# A minibinder against DinB from an Ignavibacteriales bacterium

Target, damage-inducible protein DinB: MDLMIEHFSHLFKYNSWATERSAQSIRSTHKINPDAIRLLSHIISSQYVWLSRITGEKNEMVVWDNFTIEECFTLSVEATSKWINLLEEKNNEFLEKRFKYKNTKGDEFENSLKDIITHVLNHSTYHRAQIAQIIRLSGGIPVSTDYIVYQRELQR

Starting minibinder, 85 residues: MADDRRDRRERRRRRLERFLRFIEEMARRQGDDPDIEEAVRLMKALLEDIGKDTDDPRAQEEREELFEQLMRLAQRVIRRRPDDQ

Modelled complex:
């Protein structure tokens, strides 16, 4: 039984649910806040960047420009499915596999898949918190993205 | 200004076509799933609506409802993906 693989797949499902709720919060304001949508776009584009680094597949359809809310929804669902597919029928040894990549400056790094996935999930949560704060400061009421709220909804 | 609107409509079409291809791939891999089949129907309806290019509020409201239904279906499909490996 590969409990870590199962847990990461579950966390990507949570991440998709939470990202959609962040998009809902952005839509709830009178005017879409440009800083909020930029952060949401960054959450999503980062998932594709890391997928490309791991798979070697070119991601020509995702650009660094801001996405529309509609694009954020569709690209998030697609990225989530690709991450879950990556883990499908894998074991914990796959999580220890290391991947080399370069940052935007050309510096070379190497990390385990486990650390990369942990980063992707934490990075998304970090920026969702920033989005929630922007929405509150703009007079909106952000929808909760707490992990335990997601878990409660599953038990119903 | 006309060129900007045409460019945005073309970008939206490309993105929705990309998502339709993704959903159709899921349909081929997962067999007969009523939610995936409905998602394909909703995607095709959204793509047809792009060609109309109307500012009619009723049409815009219907488009938004279709998209929200599509996203609920997508989340249901994601949620049903097996955790067990």

The site on DinB is mostly helical. Binder helices 1 and 3 lay F19, F22, F67, M71 and I78 against the target stretch from E70 to S81, while arginines on helix 1 pair with the target's E70, E71 and E78. The end of helix 3 and the C-terminal tail pass over target K13.

Nothing here is measured in a lab: both the structures and the effect of each mutation are computed predictions. Each variant is compared with the template, the best design up to that point.

## The end of helix 3 and the arginines of helix 1

R79I greatly reduces predicted target engagement relative to the template. Binder R79 hydrogen-bonds through its backbone to target K13 and rests against L154. Isoleucine instead touches the target's K13, S16 and T80, without that bond. The pose shifts, and distant binder R11 loses its links to target N66 and E71, which suggests that a branched nonpolar side chain here seats the whole binder less well.

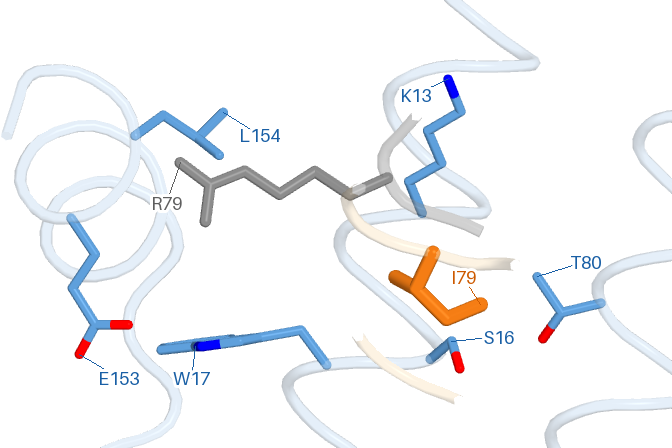
Binder R79I, with the old side chain in gray, the new one in orange, and target residues including K13, S16, T80 and L154 in blue. Throughout, dashed lines are the polar contacts of just the one model drawn; the text counts only contacts that most of the models share.

The R11F, R18Y and M71R variant is predicted to be a far weaker binder than the template. F11 lies against target M61, giving up arginine's hydrogen bond to the N66 backbone and salt bridge with E71. Y18 trades a salt bridge with target E78 for packing and hydrogen bonds to E78 and K82. Binder R71 keeps its contact with target F73 and adds a salt bridge to E20. Lost charge pairing along helix 1 is a likely cause, though no single mutation can be blamed.

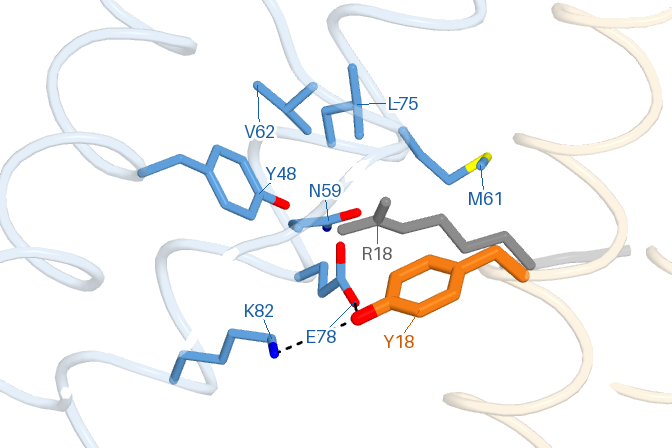
Binder R18Y among target N59, M61, E78 and K82.

With R81L in place, the binder is expected to bind worse. Leucine preserves the backbone hydrogen bond to target K13 and the contact with I84, but cannot make arginine's side-chain hydrogen bonds to target S81 and N85. Binder R11 again loses its partners. This polar edge of the site seems to need more than a nonpolar surface.

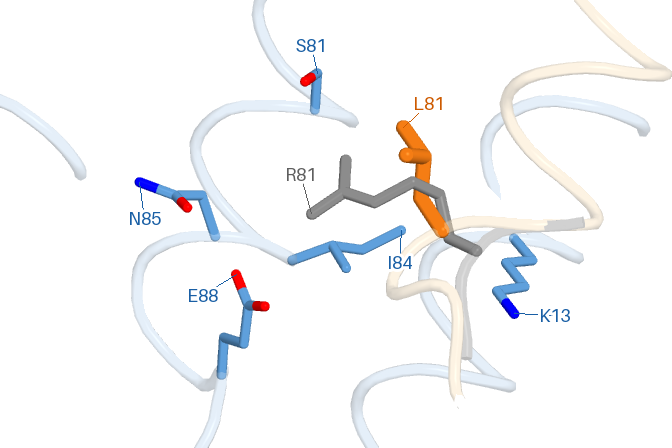
Binder R81L beside target K13, S81, I84 and N85.

Taken on its own, R18W appears to strongly disfavor predicted binding. The indole spreads over the target's N59, M61, L75 and E78, but the salt bridge with E78 is gone. Since nothing else is mutated, this suggests that pairing with the carboxylate is worth more here than a broad aromatic contact.

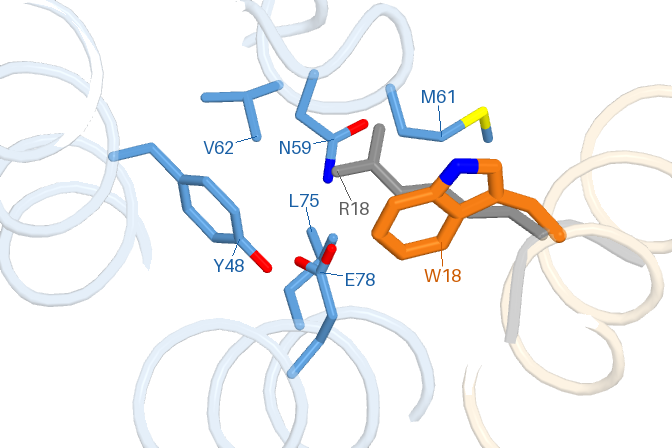
Binder R18W with target N59, M61, L75 and E78.

The R15M variant's predicted affinity rises above the template's. Binder R15 forms a salt bridge with target E71, whereas methionine lies across E70, E71 and T74. Binder R11, which also pairs with E71, now settles against it and target T68, and binder F22 gains contact with target V77. The charge at position 15 may be redundant, leaving a flexible nonpolar chain as the better fit. R15M is carried forward.

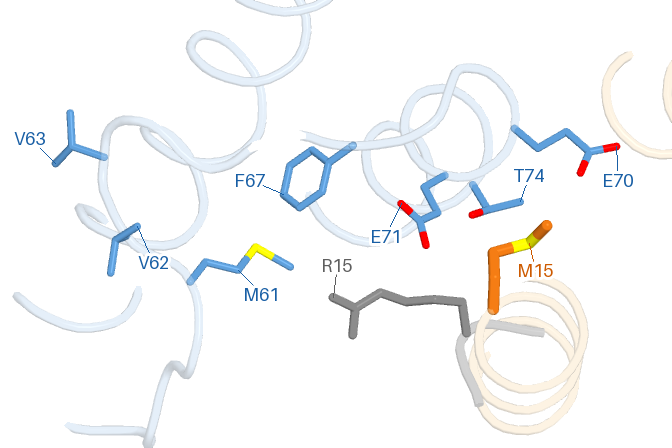
Binder R15M near target E70, E71 and T74.

## Helix 3 and the tail

Together, T54D, E68D and R79Q improve modelled target engagement. Binder position 54 has no steady target contact before or after, and D68 keeps the salt bridge that glutamate makes with target R27. Q79 retains the backbone bond to target K13, adds hydrogen bonds to the K13 backbone and Y150, and packs against both in place of L154. Its amide can both donate and accept hydrogen bonds, unlike the isoleucine tried earlier. That makes it a plausible contributor, but its effect is not isolated. All three mutations join the template.

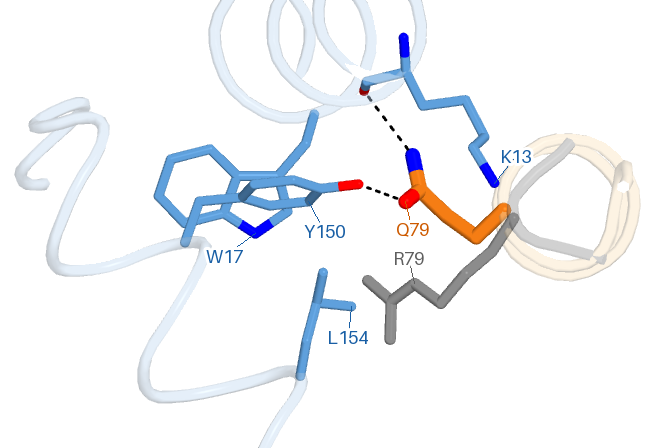
Binder R79Q with target K13, W17, Y150 and L154.

The D84P variant is about the same as the template in predicted binding. Proline removes a negative charge close to target E6 and touches I5 and S9, but binder Q79 loses the bond from its own backbone to target K13. Gain and loss may cancel, and the template is kept.

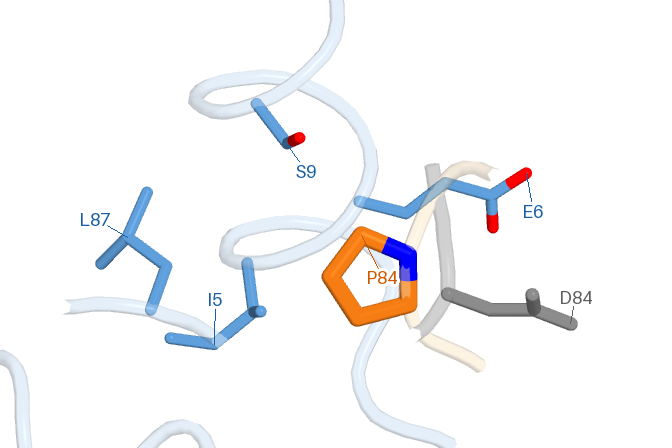
Binder D84P near target I5, E6 and S9.

With R6A, D32P and D84P in place, the modelled binder plausibly binds about as well as the template. Binder positions 6 and 32 make no lasting contact with the target in either form. P84 repeats its exchange of target E6 for I5 and S9, with the same loss at binder Q79, so the other two mutations seem to add little. None is retained.

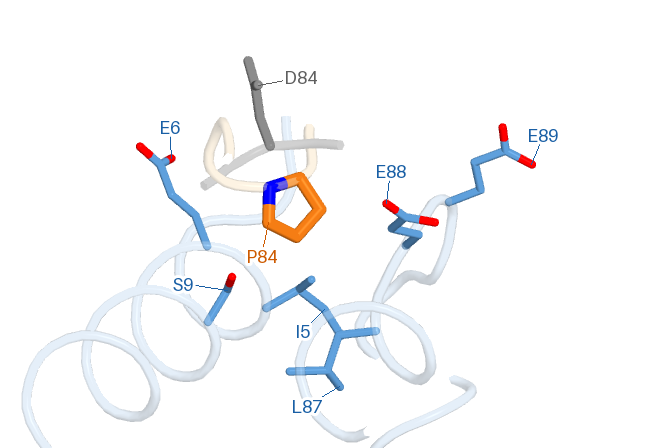
Binder D84P in the combined variant, with target I5, E6, S9 and L87.

## Helix 1 and its surroundings

Taken together, R11E, R18L and R29E appear to strongly disfavor predicted binding. E11 still touches target T68 but loses N66 and E71. L18 lies on target M61 and L75, with no charge to offer E78. E29 hydrogen-bonds to target N85, but puts a negative charge beside E88, where arginine makes a salt bridge. Each mutation removes a partner for a target glutamate, so charge mismatch is the likely explanation, although their shares cannot be separated.

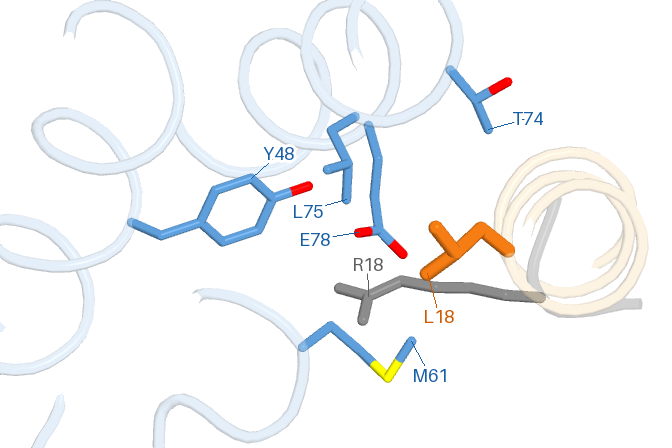
Binder R18L beside target M61, L75 and E78.

The E38R variant's computed affinity stays about level with the template's. This position on binder helix 2 has no steady target contact with either charge, which may be why the reversal is tolerated. It is not adopted.

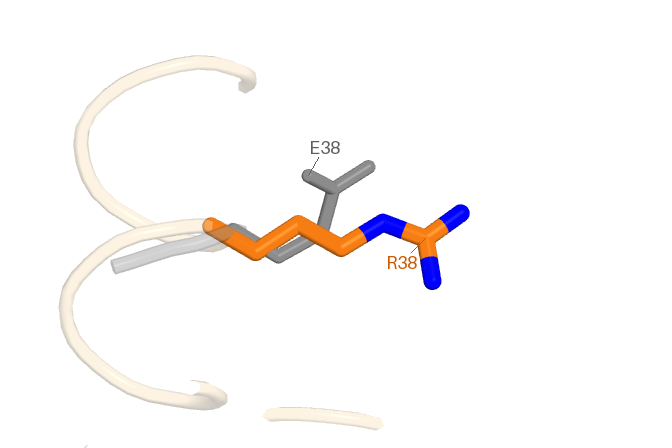
Binder E38R, with no target residue close enough to draw.

M26L leaves predicted target engagement comparable to the template's, and methionine stays. Both side chains only graze target S81, so exchanging one nonpolar residue for another changes little at the interface.

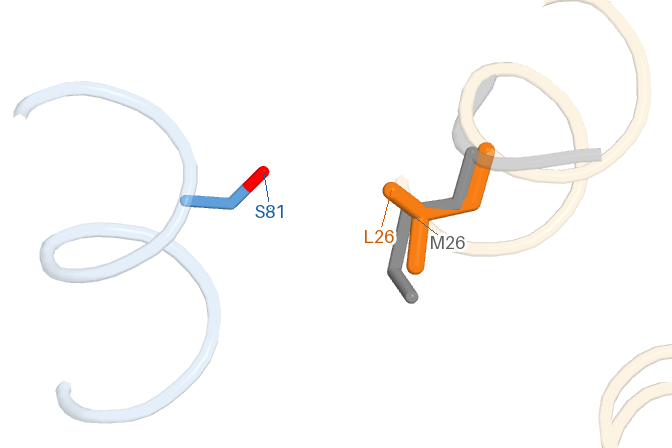
Binder M26L next to target S81.

The R11Y, R29S and R81I variant is predicted to be a weaker binder than the template. Y11 hydrogen-bonds to the target's M61 backbone and meets W64, but gives up the N66 bond and the E71 salt bridge. S29 no longer reaches target N85 or E88. I81, like leucine before it, keeps target K13 and I84 while losing the hydrogen bonds to S81 and N85. The new contacts apparently do not repay these combined polar losses.

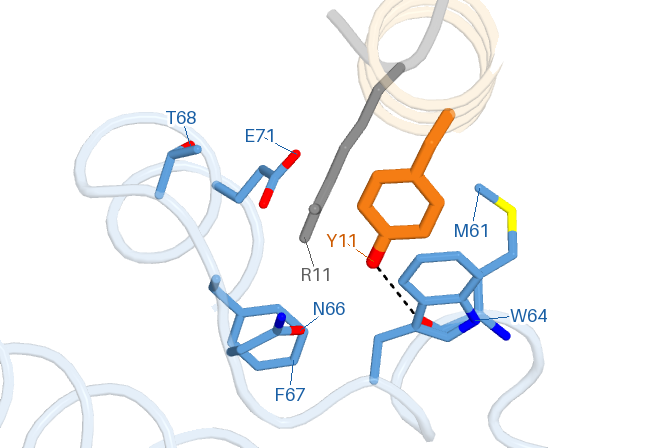
Binder R11Y among target M61, W64, N66 and E71.

## The termini and positions across the helices

With M1G in place, the binder is expected to bind about the same. Its N-terminal residue has no settled contact with DinB as either methionine or glycine, and the template is unchanged.

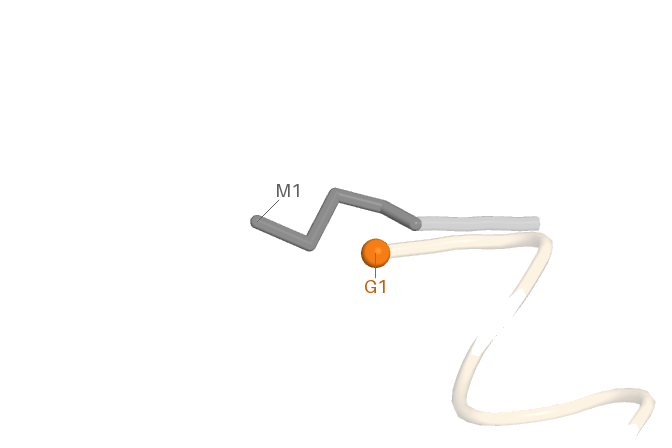
Binder M1G, with no target residue near enough to show.

As a group, I23L, D49H and E62R appear neutral for predicted binding and are not kept. They sit on binder helices 1, 2 and 3 respectively, and none engages the target steadily before or after. As with E38R, changing charge away from the contact surface seems to matter little.

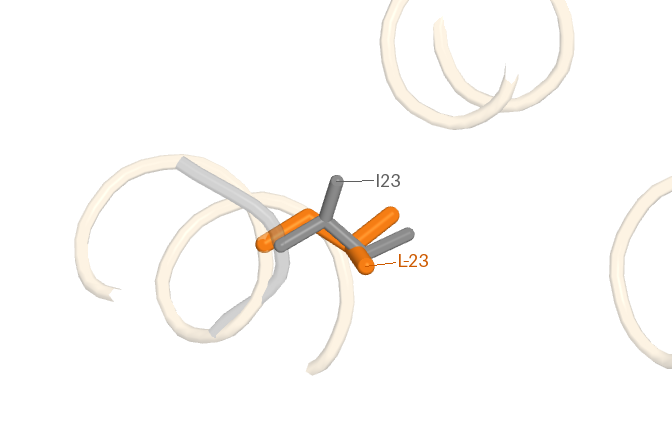
Binder I23L, with no target residue within drawing range.

The predicted affinity of the R12A, M43T and E64A variant stays roughly level with the template's, so the template stands. Binder positions 43 and 64 have no stable target contact either way. Alanine at position 12 loses both the packing and the salt bridge with target E70. That pair thus seems dispensable, at least in this combination, and the contacts do not explain why it differs from binder R18's pair with target E78.

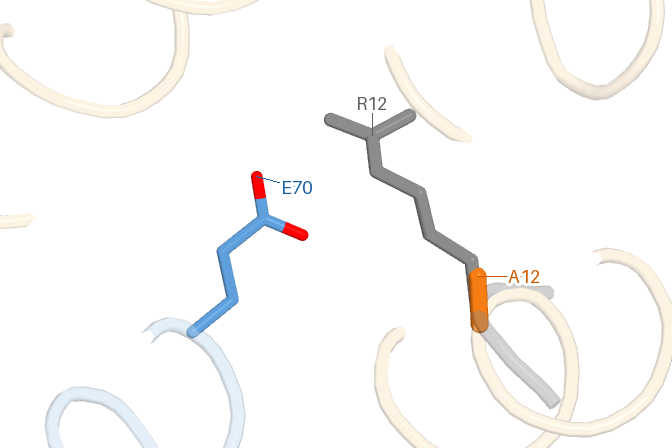
Binder R12A beside target E70.

D84S gives modelled target engagement comparable to the template's and is not adopted. Serine removes the like charge near target E6 and only brushes I5, L87 and E89. Since neither serine nor proline helps, repulsion at this tail position is probably minor.

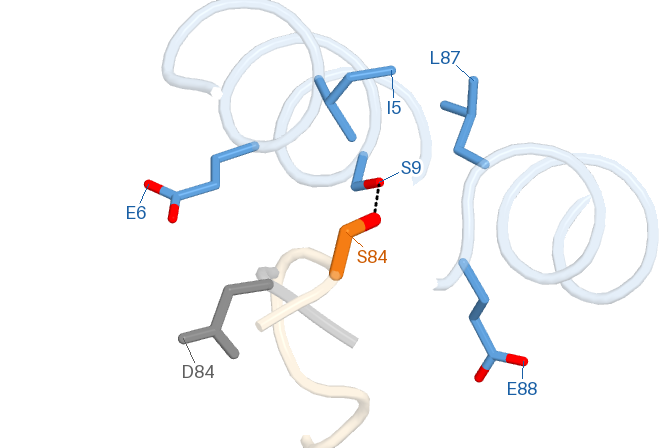
Binder D84S near target I5, E6, S9 and L87.

## The whole interface

The best design carries R15M, T54D, E68D and R79Q. It is predicted to bind far better than the starting minibinder, and its interface is modelled with confidence.

Final sequence: MADDRRDRRERRRRMLERFLRFIEEMARRQGDDPDIEEAVRLMKALLEDIGKDDDDPRAQEEREELFDQLMRLAQRVIQRRPDDQ

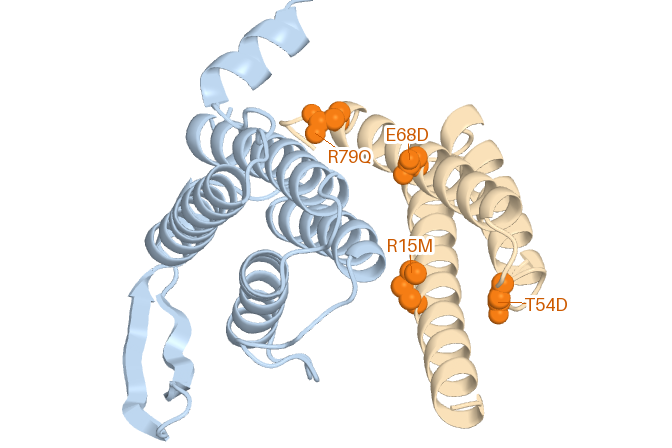
The final complex, with the target in pale blue, the binder in pale orange and the side chains that differ from the start as orange spheres.

The predictions favor a nonpolar center bordered by specific polar contacts. Binder F19, F22, F67, M71 and I78 cover the target around F73, T74 and V77, though none is tested alone. Methionine at binder position 15 extends that surface and does better than arginine.

Around this center, the predictions favor arginine at binder position 18, paired with target E78, and at 81, hydrogen-bonded to target S81 and N85. Single mutations support both. Arginines at 11 and 29, facing target E71 and E88, also look worth keeping, as does glutamine at 79 against target K13 and Y150, but that evidence comes from combined mutations. Either acidic side chain at binder position 68 reaches target R27.

The changes to avoid are aromatic or aliphatic replacements for those four arginines, negative charge facing the target's E71 or E88, and isoleucine at binder position 79. Binder positions 12, 26 and 84 appear tolerant of the mutations tried, and variants confined to positions off the interface leave predicted binding about the same.